User: How does a small protein hold on to a site crowded with positively charged arginines, with small nonpolar patches between them? My target is the bacterial UPF0235 protein PYK22_02416, and my design is an 88-residue minibinder.

Target sequence: MIRFTERAGDLLFEVRVVPRAARSRIVGEQAGALRVQLAAPPVDGAANEELVRVLAEALGVSPSAIEIVRGEKSRVKQIRVRGFDGGEKLQRLAASNARR

Starting binder: SKWRLTIEKEAPMTPEQKAKFDGALASHHQALSEVPDEKVMDVFDDFTDDMLDIFEADDYGFDKKFDKKKGVFTLEVKGQKVRFERID

Predicted structure:
């Protein structure tokens, strides 16, 4: 189960990313965090931009609604989705993409 | 395809990490023999994911290389260095 927090209409949750993957995909859950592989290098903000794109598409929100609030230079990041009450959608996303 | 697995460097690890490391090596080595060529990189990306989790590598200080032409993949995480090399 993805650990998430709701604050003032926003959803906050943790992701764990692996850059320089062959393709970008959500690959399940690890210790309450969403696991994401990114087809982007970890430099010049490219991985962060790709992460925002992947999450926005998966959650059905605008990229401008997604903010990396902690861990911009880390594999472990905290994500804020503004005006989003889709905690159930987040759980389904993690479950439907699990590696096994 | 067939792949040779070599452990090129091994740093001290806990018994729990060792068990997970050995399991990840065995399962992904087997998976490489079972997937079509276009899925080989998914196996290596999944293996990378497992290595980073096992050794709690929360930064980008790991070293991952794939030479598709030579069929060589290497990954180094927290002093553990692993090589997969295609043999055929």
């Amino acid at each position: 189960m993805i650990r998430f927090t709701e604050r003032a209409g926003d959803l906050l949750f943790e992701v764990r990313v692996v850059p320089r993957a062959a393709r970008s995909r959500i690959v399940g859950e690890q210790a309450g965090a969403l696991r994401v592989q990114l087809a982007a290098p970890p430099v010049d903000g490219a991985a962060n931009e790709e992460l925002v794109r992947v999450l926005a598409e998966a959650l059905g929100v605008s990229p401008s609604a997604i903010e990396i609030v902690r861990g911009e230079k880390s594999r472990v990041k905290q994500i804020r989705v503004r005006g989003f009450d889709g905690g159930e959608k987040l759980q389904r996303l993690a479950a439907s993409n699990a590696r096994r | 395809s067939k792949w040779r697995l070599t452990i090129e460097k091994e740093a001290p690890m806990t018994p729990e990490q060792k068990a997970k490391f050995d399991g990840a090596l065995a399962s992904h080595h087997q998976a490489l023999s079972e997937v079509p060529d276009e899925k080989v990189m998914d196996v290596f990306d999944d293996f990378t994911d497992d290595m980073l989790d096992i050794f709690e590598a929360d930064d980008y200080g790991f070293d991952k290389k794939f030479d598709k032409k030579k069929g060589v993949f290497t990954l180094e995480v927290k002093g553990q260095k692993v090589r997969f090399e295609r043999i055929d």

Model: The binder lays its acidic second helix against the arginines, while the following loop and strand reach toward the target's Pro19 and Arg20. Every structure and binding effect I describe is computed, not measured.

User: With the start as the running best, would you keep the Leu52→Gln variant or drop it?

Model: Drop it; predicted binding suffers. Leu52, on the binder's second helix, rests against the target's Val18 and Arg75. With glutamine, no reliable bound arrangement emerges. A polar amide probably makes a poor partner for valine and the hydrocarbon stem of arginine.

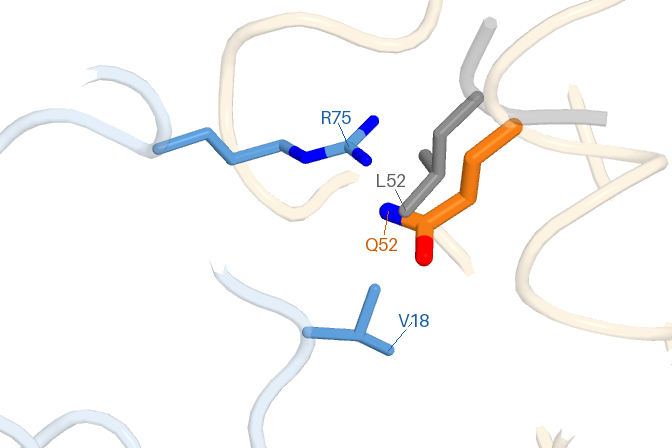
Leu52→Gln beside target Val18 and Arg75, with the old side chain gray, the new one orange and target residues blue. Dashes in these pictures mark polar contacts in a single prediction; the text follows the consensus of the predictions, so the two can differ.

User: Does Asp53→Ala weaken or strengthen the grip?

Model: Neither; the modelled grip is essentially unchanged. This helix aspartate touches the target's Gln30 and forms a salt bridge with Arg35. Alanine keeps only the Gln30 contact, so that bridge appears dispensable. With no gain, Asp53 stays.

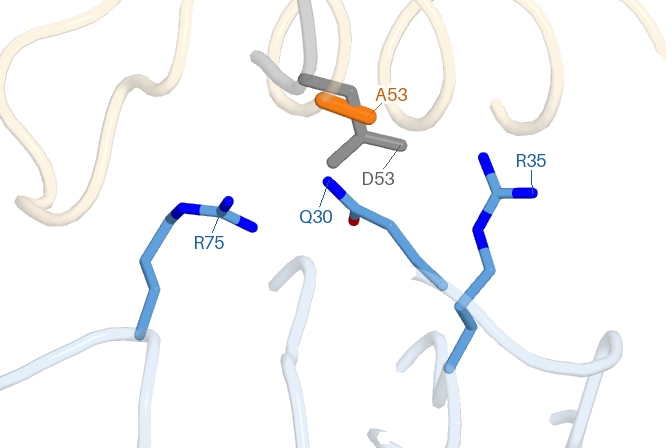
Asp53→Ala with target Gln30, Arg35 and Arg75.

User: Does binding get worse or better with Leu52→Glu?

Model: Far worse, the prediction says. The binder no longer has a dependable placement. Although the target's Arg75 is positive, leucine also covers Val18, and stripping water from a carboxylate beside that nonpolar residue is likely to be costly.

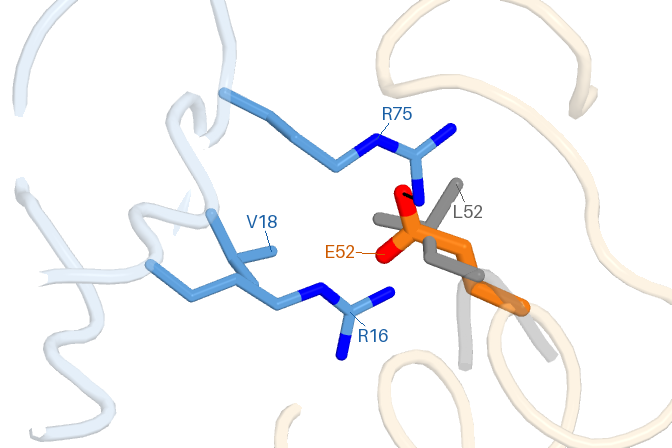
Leu52→Glu with target Arg16, Val18 and Arg75.

User: I need a binder at least as good as the running best. Does Lys64→Asp clear that bar?

Model: No, it is predicted to fall far short. Lys64, on the binder's second strand, hydrogen-bonds to the target's Arg20, including its backbone. Aspartate leaves the docking uncertain, perhaps because its short side chain cannot donate a hydrogen bond as lysine's does.

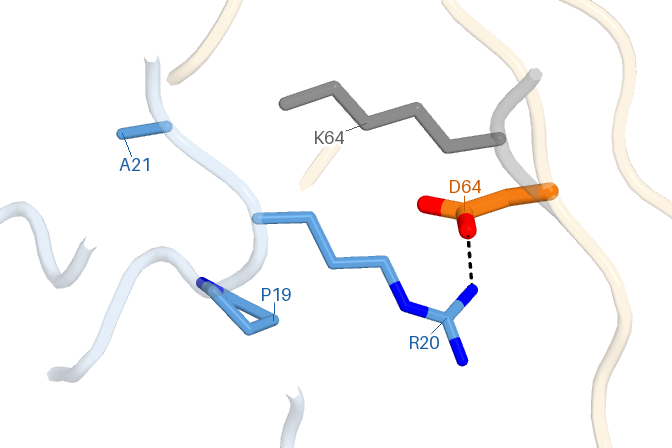
Lys64→Asp with target Pro19, Arg20 and Ala21.

User: Would you keep or drop Leu52→Trp?

Model: Drop it; computed binding weakens. Tryptophan retains the contacts with the target's Val18 and Arg75 and adds Pro19. However, binder Asp58 loses its salt bridge to Arg16 and its backbone hydrogen bonds to Ser74 and Arg75. The bulky ring may displace the neighboring loop.

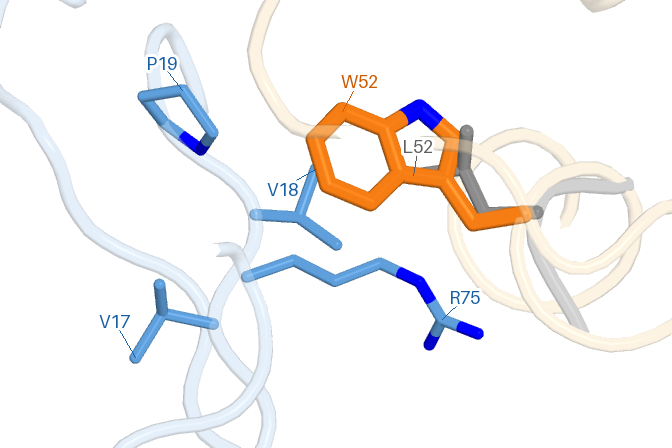
Leu52→Trp with target Val17, Val18, Pro19 and Arg75.

User: Does Asp50→Met loosen or tighten the binder's hold?

Model: It loosens the predicted hold. From the helix, Asp50 pairs with the target's Arg35 and Arg99. Methionine only grazes Arg35, and binder Asp46 loses Arg99 too. Removing a negative charge between these arginines is the likely cost.

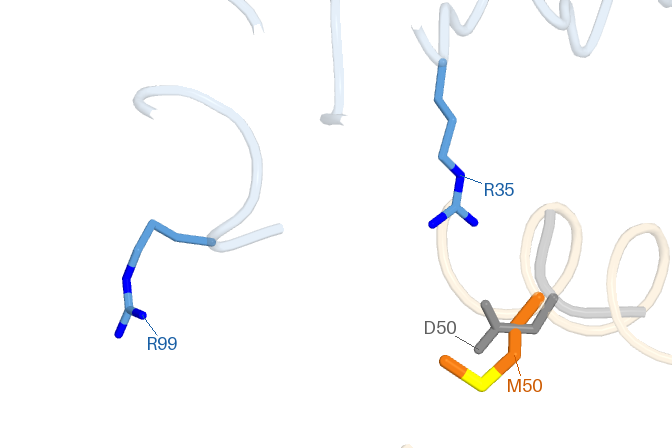
Asp50→Met with target Arg35 and Arg99.

User: Is binding worse or better with Asp45→Asn?

Model: It is expected to be much worse. Asp45, in the helix, sits against the target's Ala21 and hydrogen-bonds to the backbone of Ala22. Asparagine is nearly the same size, yet gives no convincing complex. This suggests that the target loop prefers a charged hydrogen-bond acceptor.

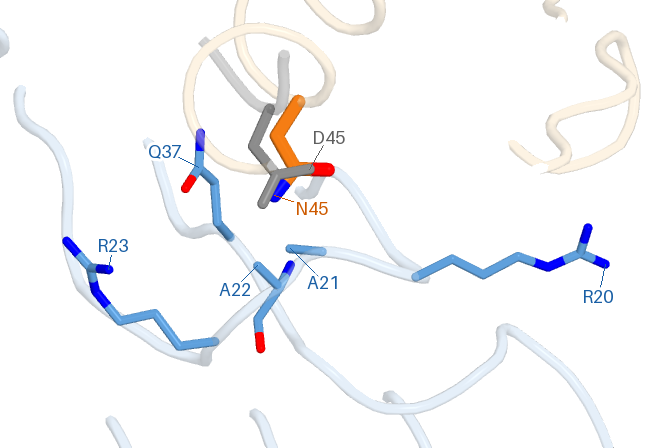
Asp45→Asn with target Arg20, Ala21, Ala22, Arg23 and Gln37.

User: Does Met41→Glu at least match the running best?

Model: Yes, and it surpasses it in the prediction, so Glu41 is carried forward. Both side chains lie against the target's Ala22, so the contacts do not explain the gain. Extra negative charge on the helix may simply suit this positive surface.

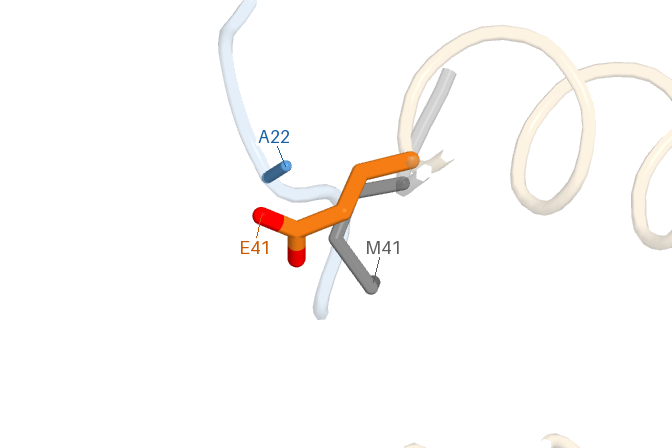
Met41→Glu with target Ala22.

User: On that background, would you keep or drop Asp50→Gln?

Model: Drop it; modelled binding declines. Asp50 now bridges to the target's Arg35, Arg99 and Arg100, whereas glutamine just brushes Arg35. Binder Tyr60 also lets go of Ser74. Polarity alone seems no substitute for charge here.

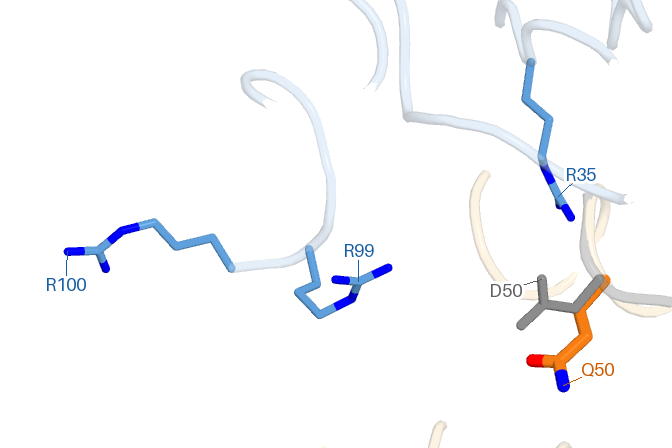
Asp50→Gln with target Arg35, Arg99 and Arg100.

User: Does Asp46→Tyr weaken or strengthen the grip?

Model: It weakens the computed grip. This helix aspartate forms salt bridges with the target's Arg25 and Arg99 and a hydrogen bond with Gln37. Tyrosine gives those up and lies against Arg25, Val27 and Arg99, keeping the backbone bond to Arg99. The added packing apparently cannot repay the lost charge pairing.

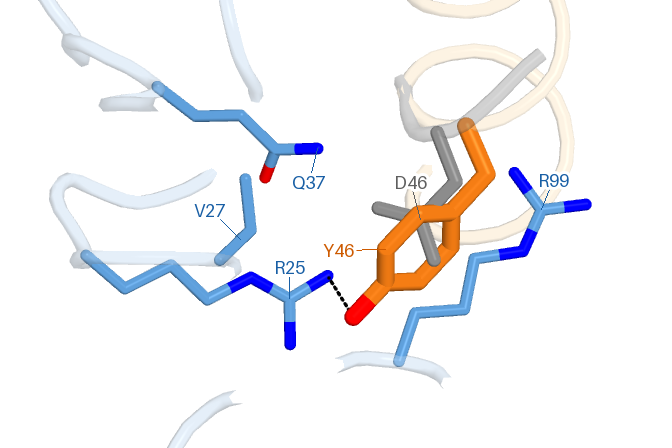
Asp46→Tyr with target Arg25, Val27, Gln37 and Arg99.

User: And is Asp46→Gln worse or better?

Model: Far worse, by prediction. Of aspartate's contacts, glutamine keeps only the packing against the target's Arg99. It offers neither the charge of aspartate nor the broad surface of tyrosine, which may explain the larger penalty.

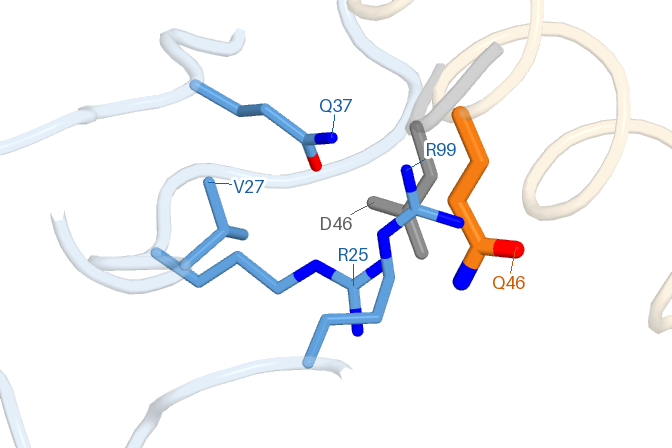
Asp46→Gln with target Arg25, Val27, Gln37 and Arg99.

User: Does Asp49→Gly clear the bar set by the running best?

Model: Yes, by a wide predicted margin, and Gly49 joins Glu41. Asp49 touches the target's Val18 and pairs with Arg35. Glycine instead makes a backbone hydrogen bond to Arg35, while binder Thr48 settles onto Val18 and Asp58 gains a salt bridge with Arg75. Binder Asp42 loses Arg25. Glycine usually destabilizes a helix, but here it may allow a closer fit and remove a charge from beside a nonpolar patch.

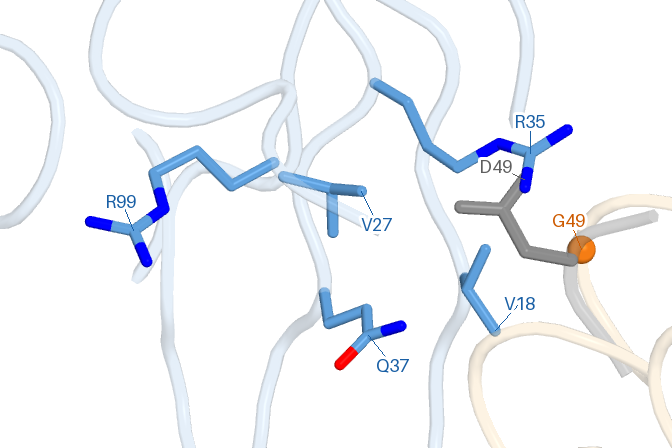
Asp49→Gly with target Val18, Val27, Arg35, Gln37 and Arg99.

User: Would you keep the Asp58→Pro variant or drop it?

Model: Drop it; predicted binding suffers badly. In the binder's loop, Asp58 makes backbone hydrogen bonds to the target's Ser74 and Arg75, pairs with Arg75 and touches Val76. Proline makes no lasting contact, and binder Tyr60 comes away from Pro19 and Pro42. Its constrained backbone probably reshapes the loop.

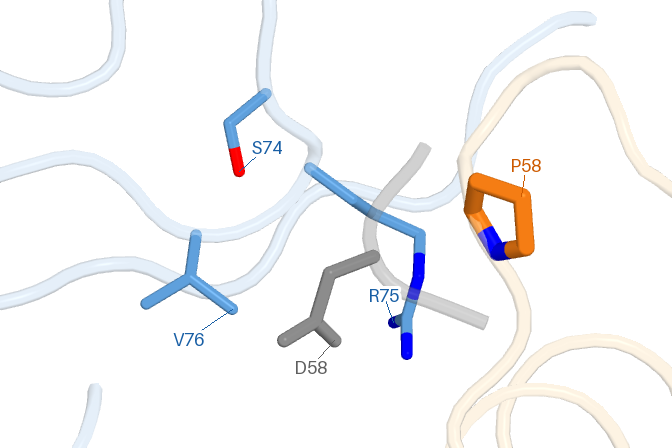
Asp58→Pro with target Ser74, Arg75 and Val76.

User: Does Tyr60→Ser weaken or strengthen the hold?

Model: Neither; the expected hold is about the same, and Tyr60 stays. This loop tyrosine covers the target's Pro19, Pro42, Ser74 and Arg75, while serine finds no stable partner. Binder Asp59 picks up Pro19 and Phe62 picks up Arg20, so neighbors may compensate for the missing ring.

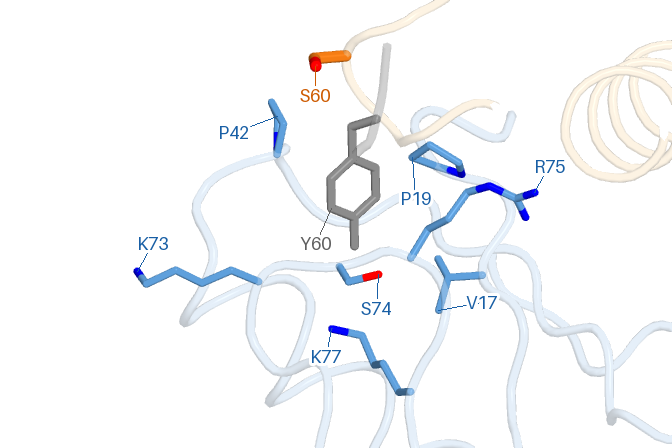
Tyr60→Ser with target residues including Pro19, Pro42, Ser74 and Arg75.

User: Does binding get worse or better with Asp53→Pro?

Model: Much worse, as modelled. In the running best, Asp53 forms salt bridges with the target's Arg16, Arg35 and Arg75; with proline, the complex cannot be placed reliably. Since alanine is tolerated in the starting design, distortion of the helix is a likelier cause than lost charge alone.

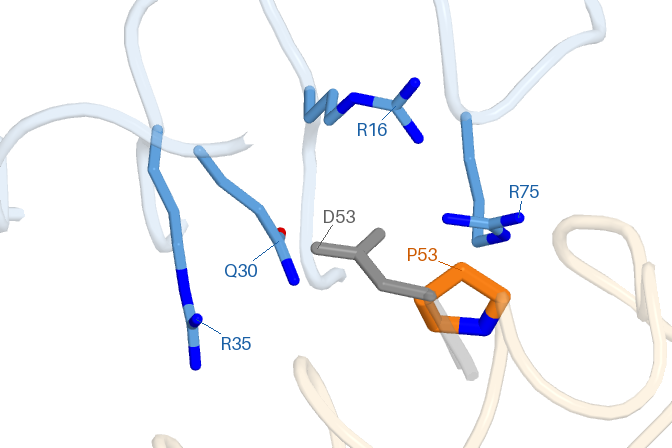
Asp53→Pro with target Arg16, Gln30, Arg35 and Arg75.

User: Is a variant with both Asp59→Met and Tyr60→Asp at least as good as the running best?

Model: Yes, it is predicted to be better, and both replacements carry forward. Asp59 has no steady partner, but Met59 nestles among the target's Val17, Pro19, Pro42, Ser74 and Arg75, largely the patch that Tyr60 vacates. Asp60 only skims Pro42. Binder Asp42 regains Arg25, while Asp58 loses its backbone bonds to the target. Flexible, nonpolar methionine plausibly suits this patch, though neither replacement can be credited alone.

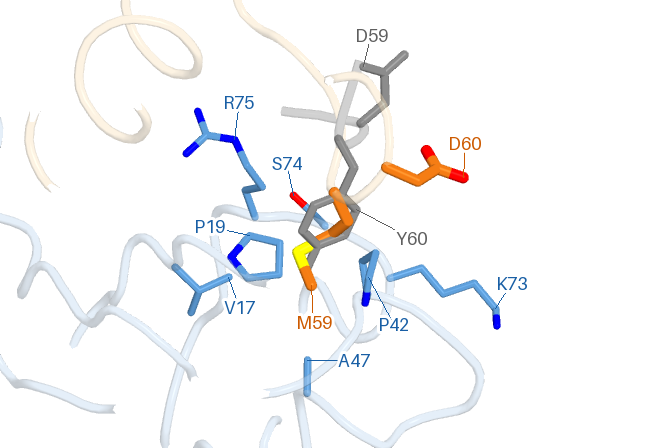
Asp59→Met and Tyr60→Asp with target residues including Val17, Pro19, Pro42, Ser74 and Arg75.

User: Would you keep or drop Asp58→Val together with Asp60→Leu?

Model: Drop the pair; computed binding falls. Valine, like Asp58, scarcely reaches the target's Arg75, while leucine makes fuller contact with Pro42 and binder Asp53 regains Arg35. These contacts do not account for the decline. Losing two negative charges may matter, but the replacements cannot be judged separately.

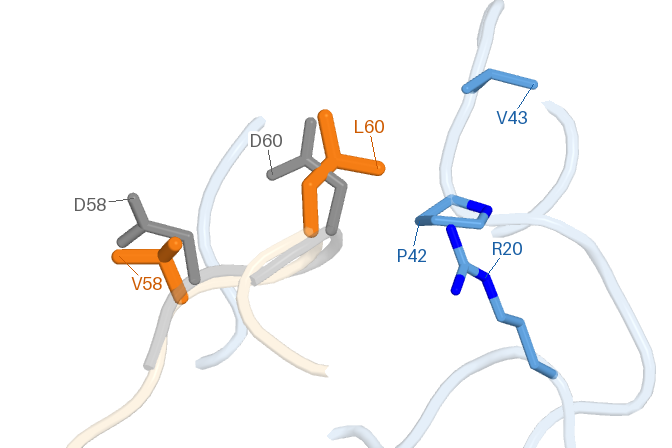
Asp58→Val and Asp60→Leu with target Arg20, Pro42 and Val43.

User: Does Asp50→Tyr weaken or strengthen the grip?

Model: It weakens the predicted grip. Salt bridges to the target's Arg35 and Arg99 give way to a ring resting on Arg35. Binder Asp46 switches to Arg35, leaving Arg25 and Gln37. As with methionine and glutamine, a neutral side chain seems to serve this arginine cluster poorly.

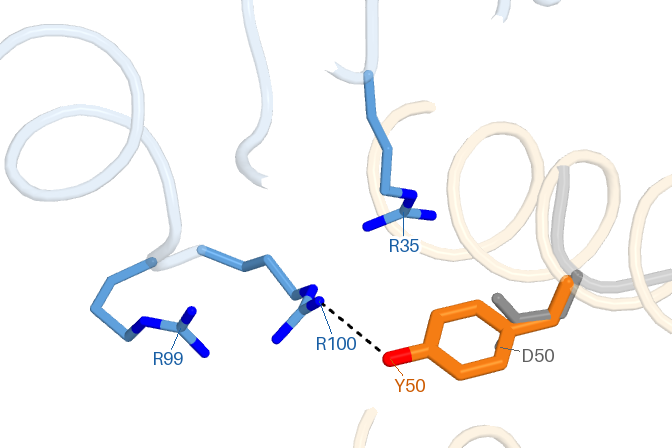
Asp50→Tyr with target Arg35, Arg99 and Arg100.

User: Is binding worse or better with Asp50→Glu?

Model: Most likely neither, according to the prediction, so Asp50 stays. Glutamate loses both salt bridges and only lightly touches the target's Arg35, which binder Asp53 now pairs with. Thr48 also slips off the target's Val18. Keeping a negative charge here may matter more than the exact bridges.

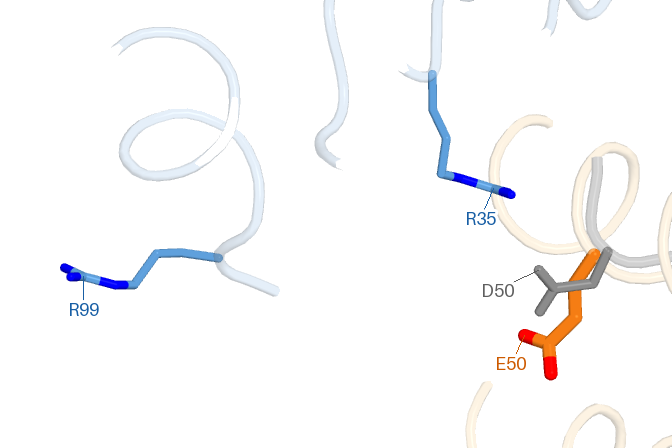
Asp50→Glu with target Arg35 and Arg99.

User: Which design is best overall?

Model: The one combining Met41→Glu, Asp49→Gly, Asp59→Met and Tyr60→Asp. It is predicted to bind far better than the start, and its interface is modelled with confidence.

Final binder: SKWRLTIEKEAPMTPEQKAKFDGALASHHQALSEVPDEKVEDVFDDFTGDMLDIFEADMDGFDKKFDKKKGVFTLEVKGQKVRFERID

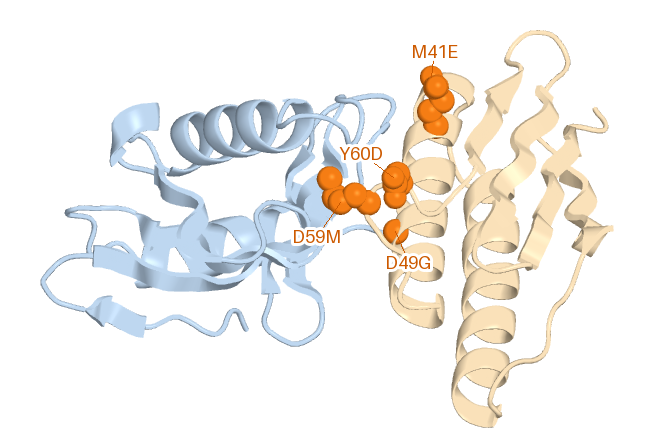
The whole final complex, with the target pale blue, the binder pale orange and side chains that differ from the start as orange spheres.

User: So what does this target want from a binder?

Model: The predictions favor an acidic helix facing the arginines. Binder Asp46 meets the target's Arg25 and Gln37, Asp50 meets Arg35 and Arg99, and Asp45 bonds to the backbone of Ala22. Every neutral replacement tried at these positions fares worse, while glutamate is tolerated at 50 and preferred to methionine at 41. Binder Asp42 and Asp53 add salt bridges, although 42 is untested and 53 accepts alanine in the starting design.

They also favor a close fit over the target's Val18 and Pro19, with glycine at binder position 49, leucine at 52, and methionine at 59 in combination with aspartate at 60. Lysine at 64 supplies hydrogen bonds to the target's Arg20.

They disfavor polar or very bulky side chains at 52, proline at 53 or 58, and exchanging the loop acids at 58 and 60 together for nonpolar residues. Nor do they reward acid everywhere: even against this positive surface, a carboxylate is the poorer choice at 49, 52 and 64.